# Design review: a minibinder against a DUF7673 domain

The surface this binder covers, on a DUF7673 domain-containing protein from Alphaproteobacteria, is a largely hydrophobic patch of helices, bordered by charged side chains, loops and the target's N-terminal segment.

Target sequence: MNETGNISHSDAQAALDRLLPLALSDTGQSRITANFLLAWWNAHDHGGFDIADLFSVDRAVADDMACLFAFLGQHGGAVYADAFGRRAEMVKLIRLWRNADVEAAE

Starting binder, 66 residues: SNRPLTDAERDRLLRFIRAQFGPYVEIDEPVLADLKRRVEGMNALEAVKVAMRALAELSAEAKRRQ

Predicted starting complex, target first:
């Protein structure tokens, strides 16, 4: 059955492509955006997303998060960065946001 | 598009939401039932927006009580 009332792959792709540059930058909401994307990819290894942080990002950013989340929920959560061609960017997020405290201690 | 979720799609979505945000906010049966009522008739995007905002409010309220 076609999903005419649901989030398309291209809508989810566009939301991810707006969120990734923000998460890779150093603005006040970049860490929160990275936490969201990494929780999607592997919360067990990279930590979950604290939903209260939704209030700490712009409405447009929160809307993009909701779009990607809705798409993933429709597919049972088995859609990963390879489906969007952005695996390399996700690896960069891990390096940037999960090793920063260790590197700063050195 | 704007097609409302079926009951099965809505239940699956809300269970997915509970699985993702449960560590940060208590989503017991009353909260889940309230979310289900609030998002009735909505498409997936609007349902997620409403649910995420409601849970963010609940989480922020719980943190203020600490």
């Amino acid at each position: 059955m076609n999903e005419t009332g649901n989030i398309s792959h291209s809508d989810a792709q566009a939301a991810l492509d707006r969120l990734l540059p923000l998460a890779l930058s150093d603005t006040g909401q970049s860490r929160i955006t990275a936490n969201f994307l990494l929780a999607w990819w592997n919360a067990h290894d990279h930590g979950g997303f604290d939903i209260a942080d939704l209030f700490s990002v712009d409405r447009a950013v929160a809307d993009d998060m909701a779009c990607l989340f809705a798409f993933l929920g429709q597919h049972g959560g088995a859609v990963y960065a390879d489906a969007f061609g952005r695996r390399a960017e996700m690896v960069k997020l891990i390096r940037l946001w999960r090793n920063a405290d260790v590197e700063a201690a050195e | 598009s704007n097609r409302p979720l079926t009951d099965a799609e809505r239940d699956r979505l809300l269970r997915f939401i509970r699985a993702q945000f449960g560590p940060y906010v208590e989503i017991d049966e009353p909260v889940l039932a309230d979310l289900k009522r609030r998002v009735e008739g909505m498409n997936a995007l609007e349902a997620v927006k409403v649910a995420m905002r409601a849970l963010a409010e609940l989480s922020a309220e719980a943190k203020r009580r600490q």

Binder helix 1 lies against target Phe69 and its neighbours. Binder helix 3 runs from target Ala66 and Cys67, across Ile51 and Leu54, to Phe55. Binder Lys49 and Lys63 form salt bridges with target Asp63 and Asp50, respectively.

All structures and outcomes described here are computed predictions, and none comes from an experiment. Each round makes one substitution in the reference, the best design so far, and is judged against it.

## The helical face over target Ile51 and Phe69

Round 1 changes binder Phe21 to Tyr, and predicted binding is reduced. Phe21, on helix 1, rests against target Phe49, Ile51 and Phe69, whereas the tyrosine variant has no reliable modelled placement. The added hydroxyl may be hard to accommodate among these nonpolar side chains. Phe21 stays.

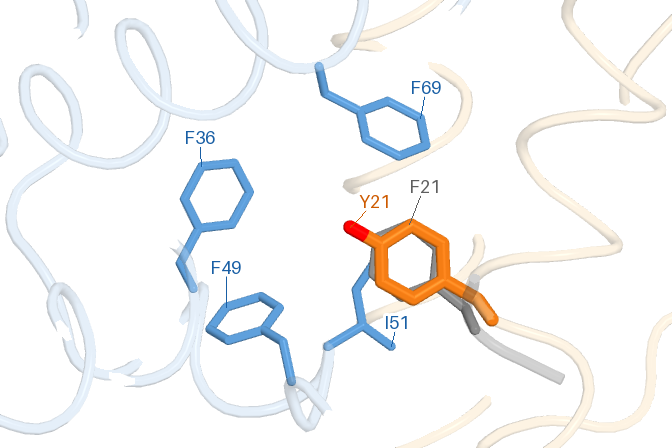
Binder Phe21 to Tyr beside target Phe36, Phe49, Ile51 and Phe69, with the old side chain gray, the new one orange and target residues blue. Throughout, dashed lines are the polar contacts of just the one model drawn; the description keeps to bonds found in a majority of the models.

Round 2, binder Ala56 to Met, is expected to hurt. Either side chain meets target Ile51, Leu54 and Phe55 from helix 3, but with methionine, binder Glu57 loses contact with Phe55. The extra length finds no new partner and probably crowds the helix, so alanine remains.

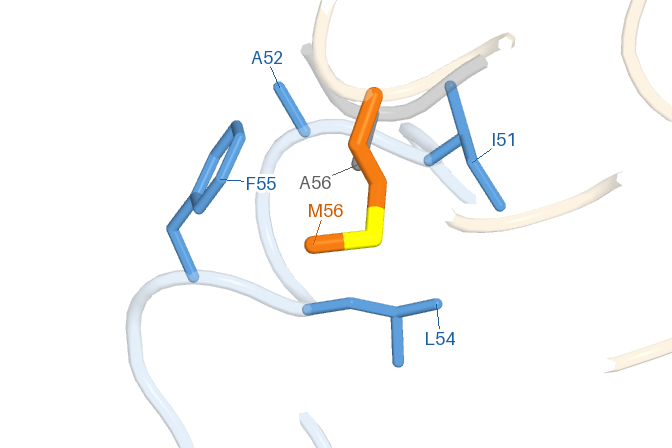
Binder Ala56 to Met, with target Ile51, Ala52, Leu54 and Phe55.

In round 3, binder Ile17 to Trp weakens the modelled interaction. This helix 1 position still touches target Phe69, and binder Leu13 gains contact with target Gly73. The contacts do not explain the decline, and the substitution is dropped.

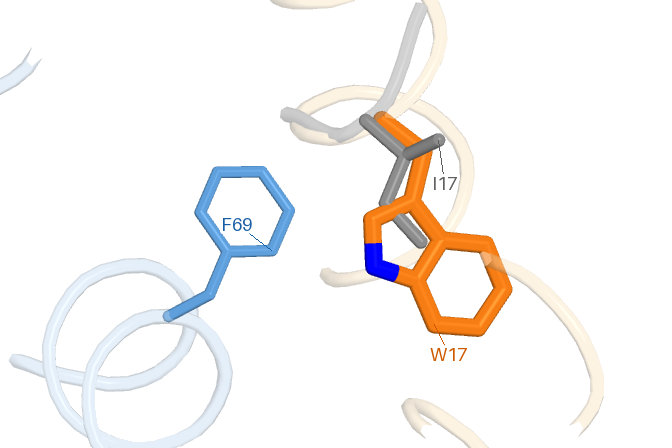
Binder Ile17 to Trp, next to target Phe69.

Round 4 takes binder Leu45 to Val, with a negative predicted effect. Leucine reaches from helix 3 to target Ile7, Ala66 and Cys67, while the shorter valine keeps only Ile7. Losing hold of the target helix plausibly accounts for the cost in this reference, which keeps Leu45.

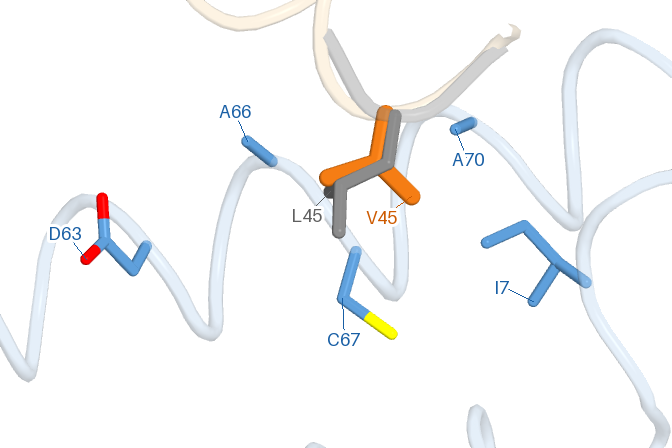
Binder Leu45 to Val, with target Ile7, Ala66 and Cys67.

## The flanks at target Phe55 and the N-terminal segment

Round 5, binder Ala60 to Arg, is predicted to be beneficial. Alanine, late in helix 3, only grazes target Ala52 and Phe55, whereas arginine settles against Phe55. No salt bridge appears, so the gain probably comes from a long side chain covering the aromatic ring. Arg60 enters the reference.

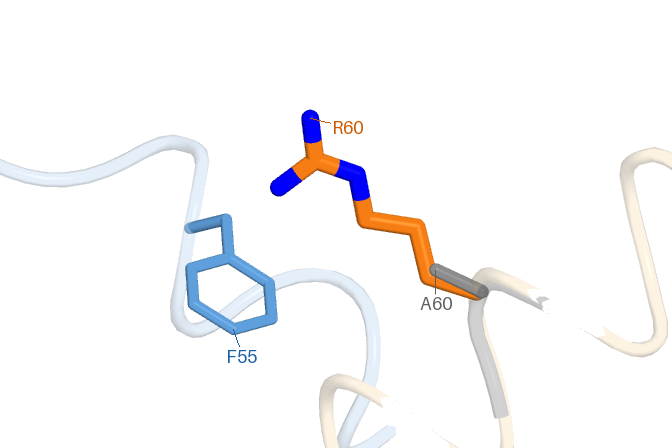
Binder Ala60 to Arg, beside target Phe55.

Round 6 changes binder Ser1 to His, and predicted binding is greatly reduced. At the tip of the binder's N-terminal loop, serine brushes target Glu3, Gly5 and Asn6, and histidine brushes only Asn6. Such faint contacts do not account for so large an effect. Ser1 is retained.

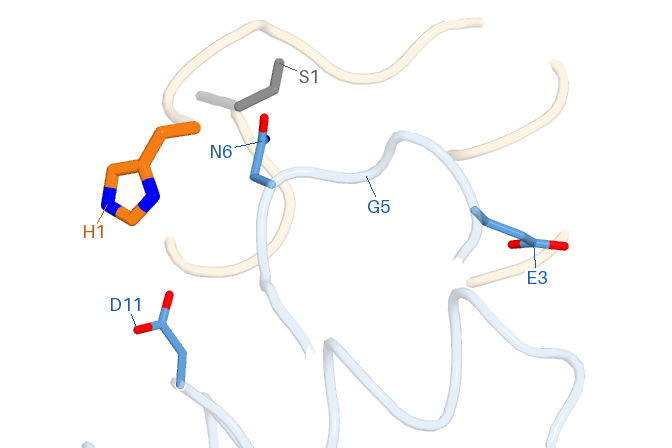
Binder Ser1 to His, with target Glu3, Gly5, Asn6 and Asp11.

In round 7, binder Leu45 to Ile is predicted to be deleterious. In the current reference, leucine lies against target Ala66 and Cys67, while isoleucine touches Ile7 instead. The two are equal in size, which suggests that branching near the backbone makes the target helix harder to reach. Leucine stays.

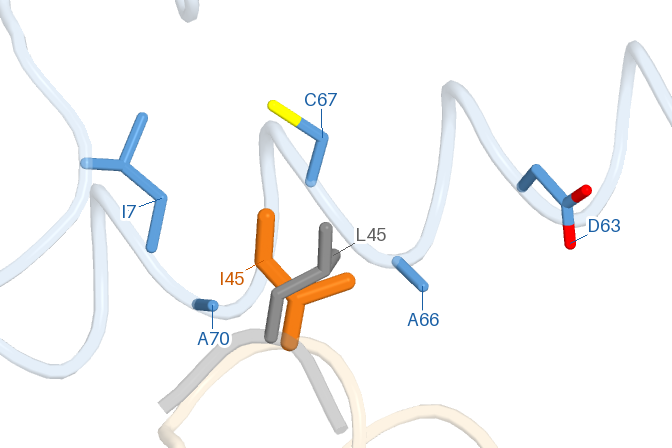
Binder Leu45 to Ile, with target Ile7, Ala66 and Cys67.

## The middle of binder helix 3

With binder Met52 to Phe in round 8, the modelled interaction gets stronger. The ring keeps methionine's contacts with target Ile51, Leu54, Ala66 and Phe69 and also reaches Phe36, although binder Val25 loses touch with target Ile51. A broad, rigid side chain probably fills this hydrophobic hollow more completely. Phe52 is carried forward with Arg60.

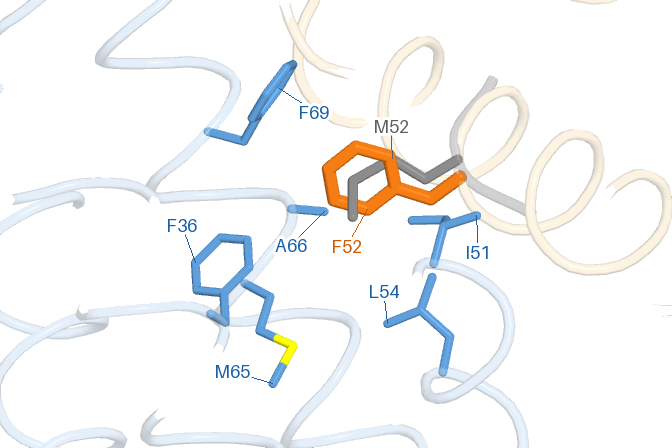
Binder Met52 to Phe, among target Phe36, Ile51, Leu54, Met65, Ala66 and Phe69.

Round 9, binder Leu55 to Arg, is expected to hurt badly. Leucine leans on target Ile51, and with arginine the bound arrangement becomes uncertain. A charge beside the hydrophobic patch, together with the loss of leucine's fit, is a likely cause. The reference is unchanged.

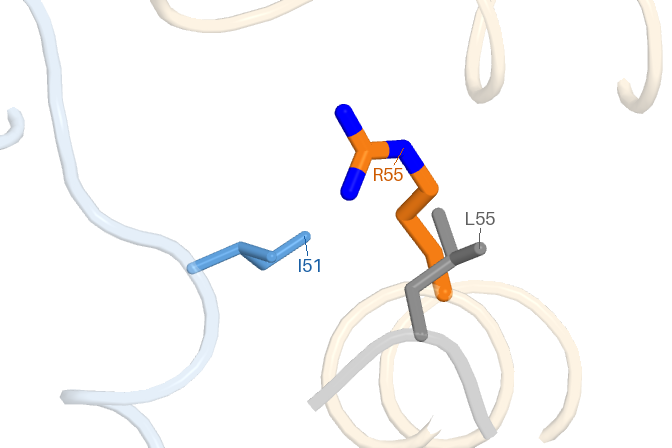
Binder Leu55 to Arg, beside target Ile51.

Round 10 changes binder Leu55 to Val, and the predicted effect is strongly negative. Where leucine meets target Ile51, valine yields no trustworthy placement. Since valine is nonpolar, charge cannot explain both results at this position, and leucine's length and shape seem to matter. Leu55 is kept.

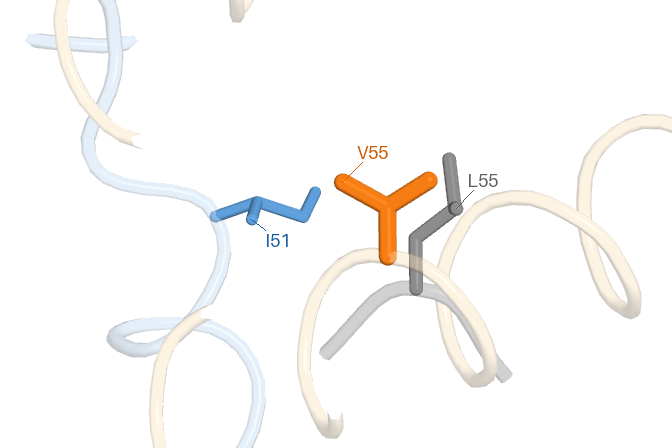
Binder Leu55 to Val, beside target Ile51.

## The N-terminal loop and the helical face

In round 11, binder Asn2 to Tyr improves predicted binding. Asparagine touches target Thr4, whereas tyrosine lies along Asn6 and Ile7 and hydrogen bonds to Asp11. A ring with a polar tip appears to suit this mixed surface, even though binder Arg53 now sits near the like charge of target Arg59. Tyr2 joins Phe52 and Arg60 in the reference.

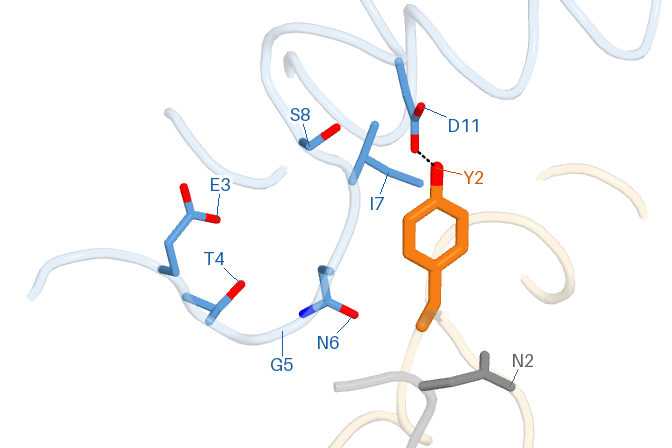
Binder Asn2 to Tyr, with target Thr4, Asn6, Ile7, Ser8 and Asp11.

Round 12, binder Val48 to Ile, is predicted to be neutral. Both side chains contact target Ala66, Phe69 and Ala70 from helix 3. Elsewhere, binder Tyr2 adds a hydrogen bond to the backbone of target Ser8, and binder Leu13 and Phe52 reach target Gly73 and Met65, respectively. The extra carbon seems to be tolerated without net benefit, so Val48 stays.

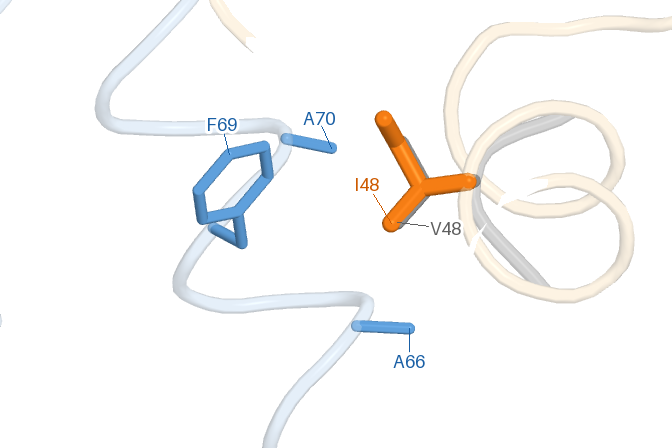
Binder Val48 to Ile, with target Ala66, Phe69 and Ala70.

Round 13 takes binder Val48 to Ala, and the modelled interaction gets weaker. Alanine keeps target Ala66 but gives up Phe69 and Ala70, and binder Leu45 loses target Ala66. Binder Tyr2 gains hydrogen bonds to target Ser8, and binder Arg3 meets target Thr4, but these apparently cannot offset the thinner central packing. Valine is retained.

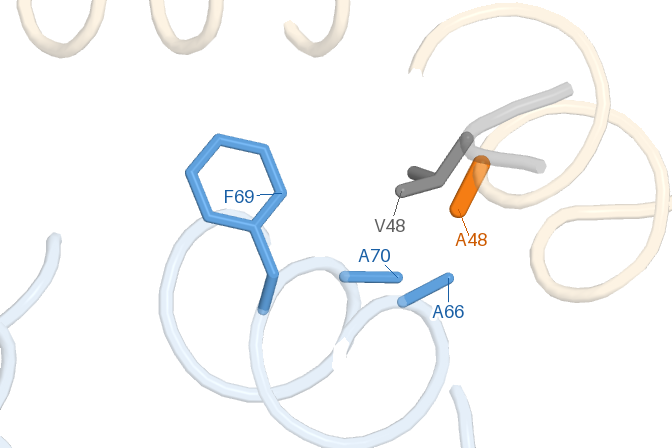
Binder Val48 to Ala, with target Ala66, Phe69 and Ala70.

For binder Ala56 to Trp in round 14, the predicted effect is negative. Tryptophan keeps target Ile51 and Phe55 and trades Leu54 for Ala52, whose backbone it also hydrogen bonds. Binder Tyr24 gains target Phe49 and Asp50, and binder Arg53 leaves target Arg59 for Phe55. However, binder Leu55 loses target Ile51, and binder Arg60 loses target Phe55. As with methionine, bulk here seems to displace neighbouring contacts, and Ala56 remains.

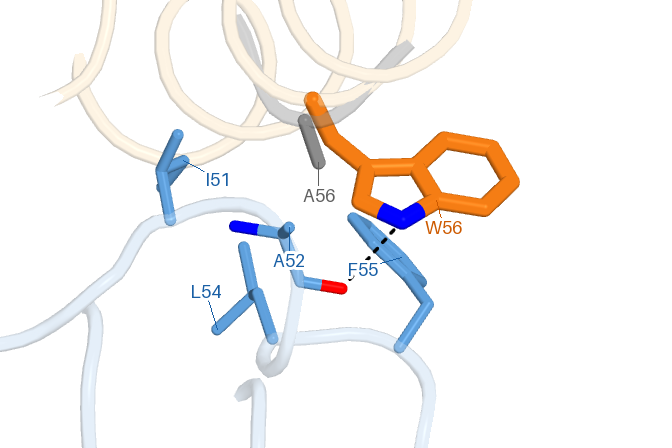
Binder Ala56 to Trp, with target Ile51, Ala52, Leu54 and Phe55.

Round 15, binder Ile17 to Met, leaves predicted binding about the same. Methionine preserves the contact with target Phe69, while binder Tyr24 picks up target Phe49 and Asp50 and binder Ala44 picks up target Ile7. The position seems to accept a flexible chain of similar size more readily than tryptophan's bulk. The reference keeps Ile17.

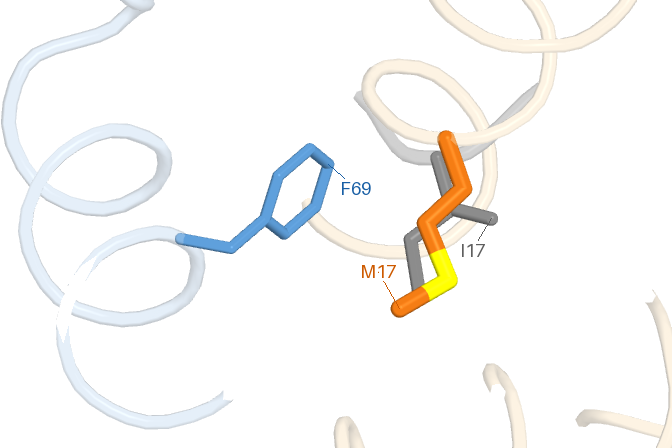
Binder Ile17 to Met, next to target Phe69.

In round 16, binder Tyr2 to Asp is expected to hurt. Tyrosine's packing against target Asn6 and Ile7 disappears along with its hydrogen bond to Asp11, and aspartate finds no lasting partner. It is probably too short and may be repelled by Asp11. A new hydrogen bond from the backbone of binder Ala44 to target Asn6 apparently does not compensate, so Tyr2 stays.

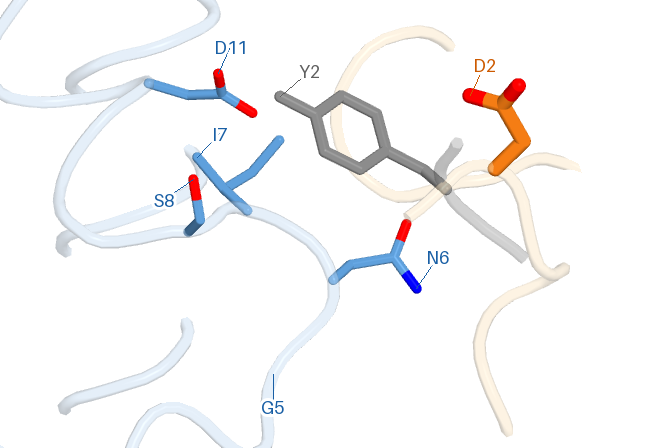
Binder Tyr2 to Asp, with target Gly5, Asn6, Ile7, Ser8 and Asp11.

## The rim of the hydrophobic patch

Round 17 repeats binder Leu45 to Val on the current reference, and predicted binding is essentially unchanged. Valine exchanges target Ala66 for Ile7 but keeps Cys67, which it loses in round 4. Binder Tyr2 also gains hydrogen bonds to target Ser8, and binder Arg3 rests against target Thr4. These differences may explain the milder result, a reminder that a substitution's effect can depend on the rest of the design. Leu45 is kept.

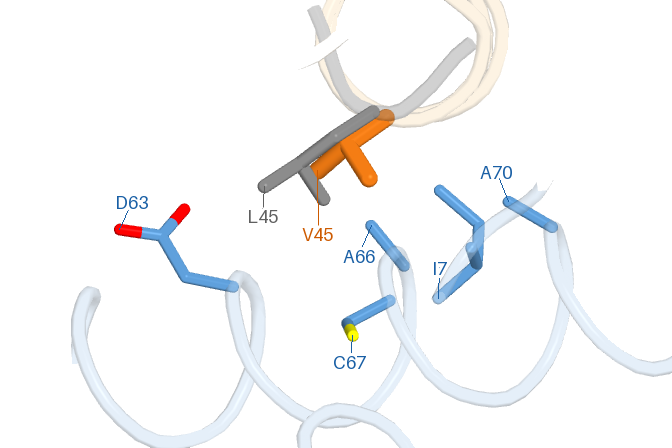
Binder Leu45 to Val, with target Ile7, Asp63, Ala66, Cys67 and Ala70.

Round 18 changes binder Tyr24 to Leu, with a neutral predicted effect. In the loop after helix 1, tyrosine lies against target Gly48, while leucine only skims Phe49. The ring's contact therefore seems to contribute little in this reference. The substitution is not adopted.

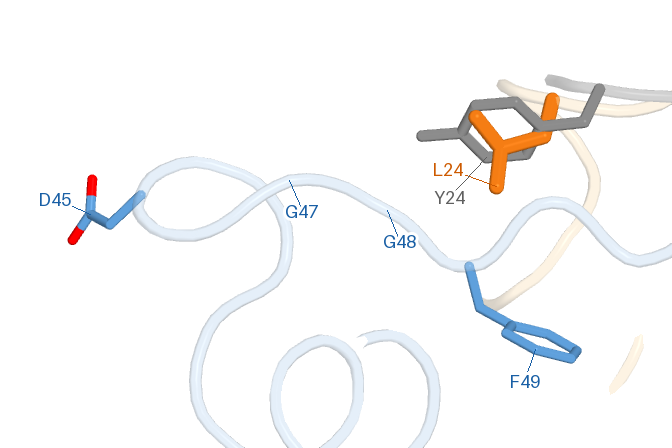
Binder Tyr24 to Leu, with target Asp45, Gly47, Gly48 and Phe49.

Round 19, binder Glu57 to Ile, is expected neither to help nor to hurt. Both side chains touch target Phe55 from helix 3, and binder Arg3 gains contact with target Thr4. Glutamate's carbon chain may already provide what packing is available here, so Glu57 stays.

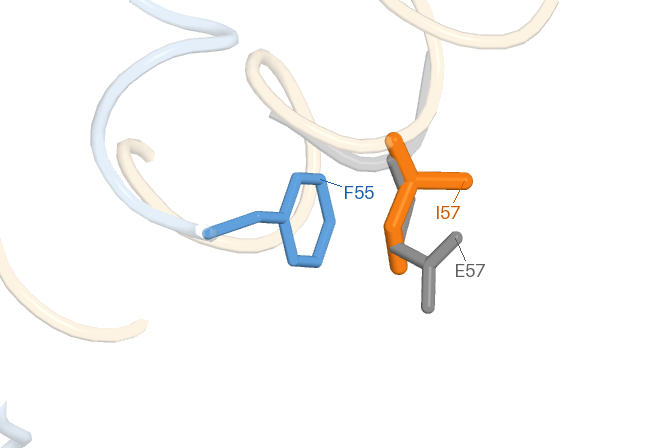
Binder Glu57 to Ile, beside target Phe55.

## The whole interface

The best design is the reference set in round 11, which combines binder Asn2 to Tyr, Met52 to Phe and Ala60 to Arg. Its predicted binding is greatly improved over the start, and its interface is modelled with confidence.

Final sequence: SYRPLTDAERDRLLRFIRAQFGPYVEIDEPVLADLKRRVEGMNALEAVKVAFRALAELSREAKRRQ

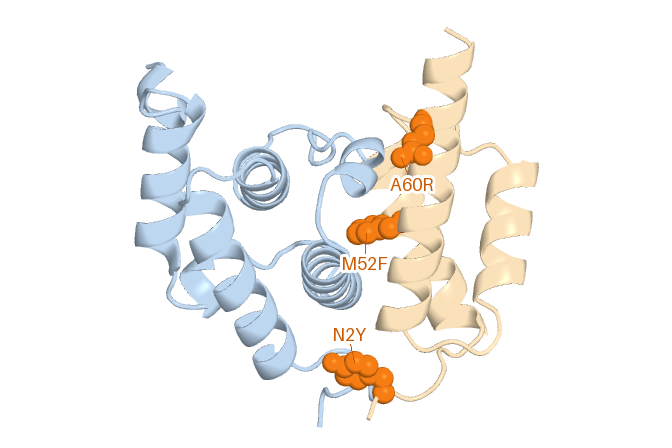
The final complex, with the target pale blue, the binder pale orange and the substituted binder side chains Tyr2, Phe52 and Arg60 as orange spheres.

The predictions favor a closely fitted hydrophobic face over target Ile51, Leu54, Ala66 and Phe69. Binder Phe52 touches all of these, though its contact with target Phe36 is absent from the final model. Around it, the preferred binder residues are phenylalanine at 21, leucine at 55, a small alanine at 56, valine or isoleucine at 48, and isoleucine or methionine at 17. Leucine is the most dependable choice at 45. Binder Phe16 and Gln20 on target Phe69, and the salt bridges from binder Lys49 and Lys63, persist but are untested.

At the edges, the models favor side chains with reach: binder Tyr2 to pack on the target's N-terminal segment and hydrogen bond to Asp11, and binder Arg60 to cover target Phe55. Binder positions 24 and 57 each tolerate the one alternative tried. In the binder, the predictions argue against a hydroxyl on the ring at 21, bulk at 56, tryptophan at 17, isoleucine at 45, alanine at 48 and aspartate at 2, and most strongly against arginine or valine at 55 and histidine at 1.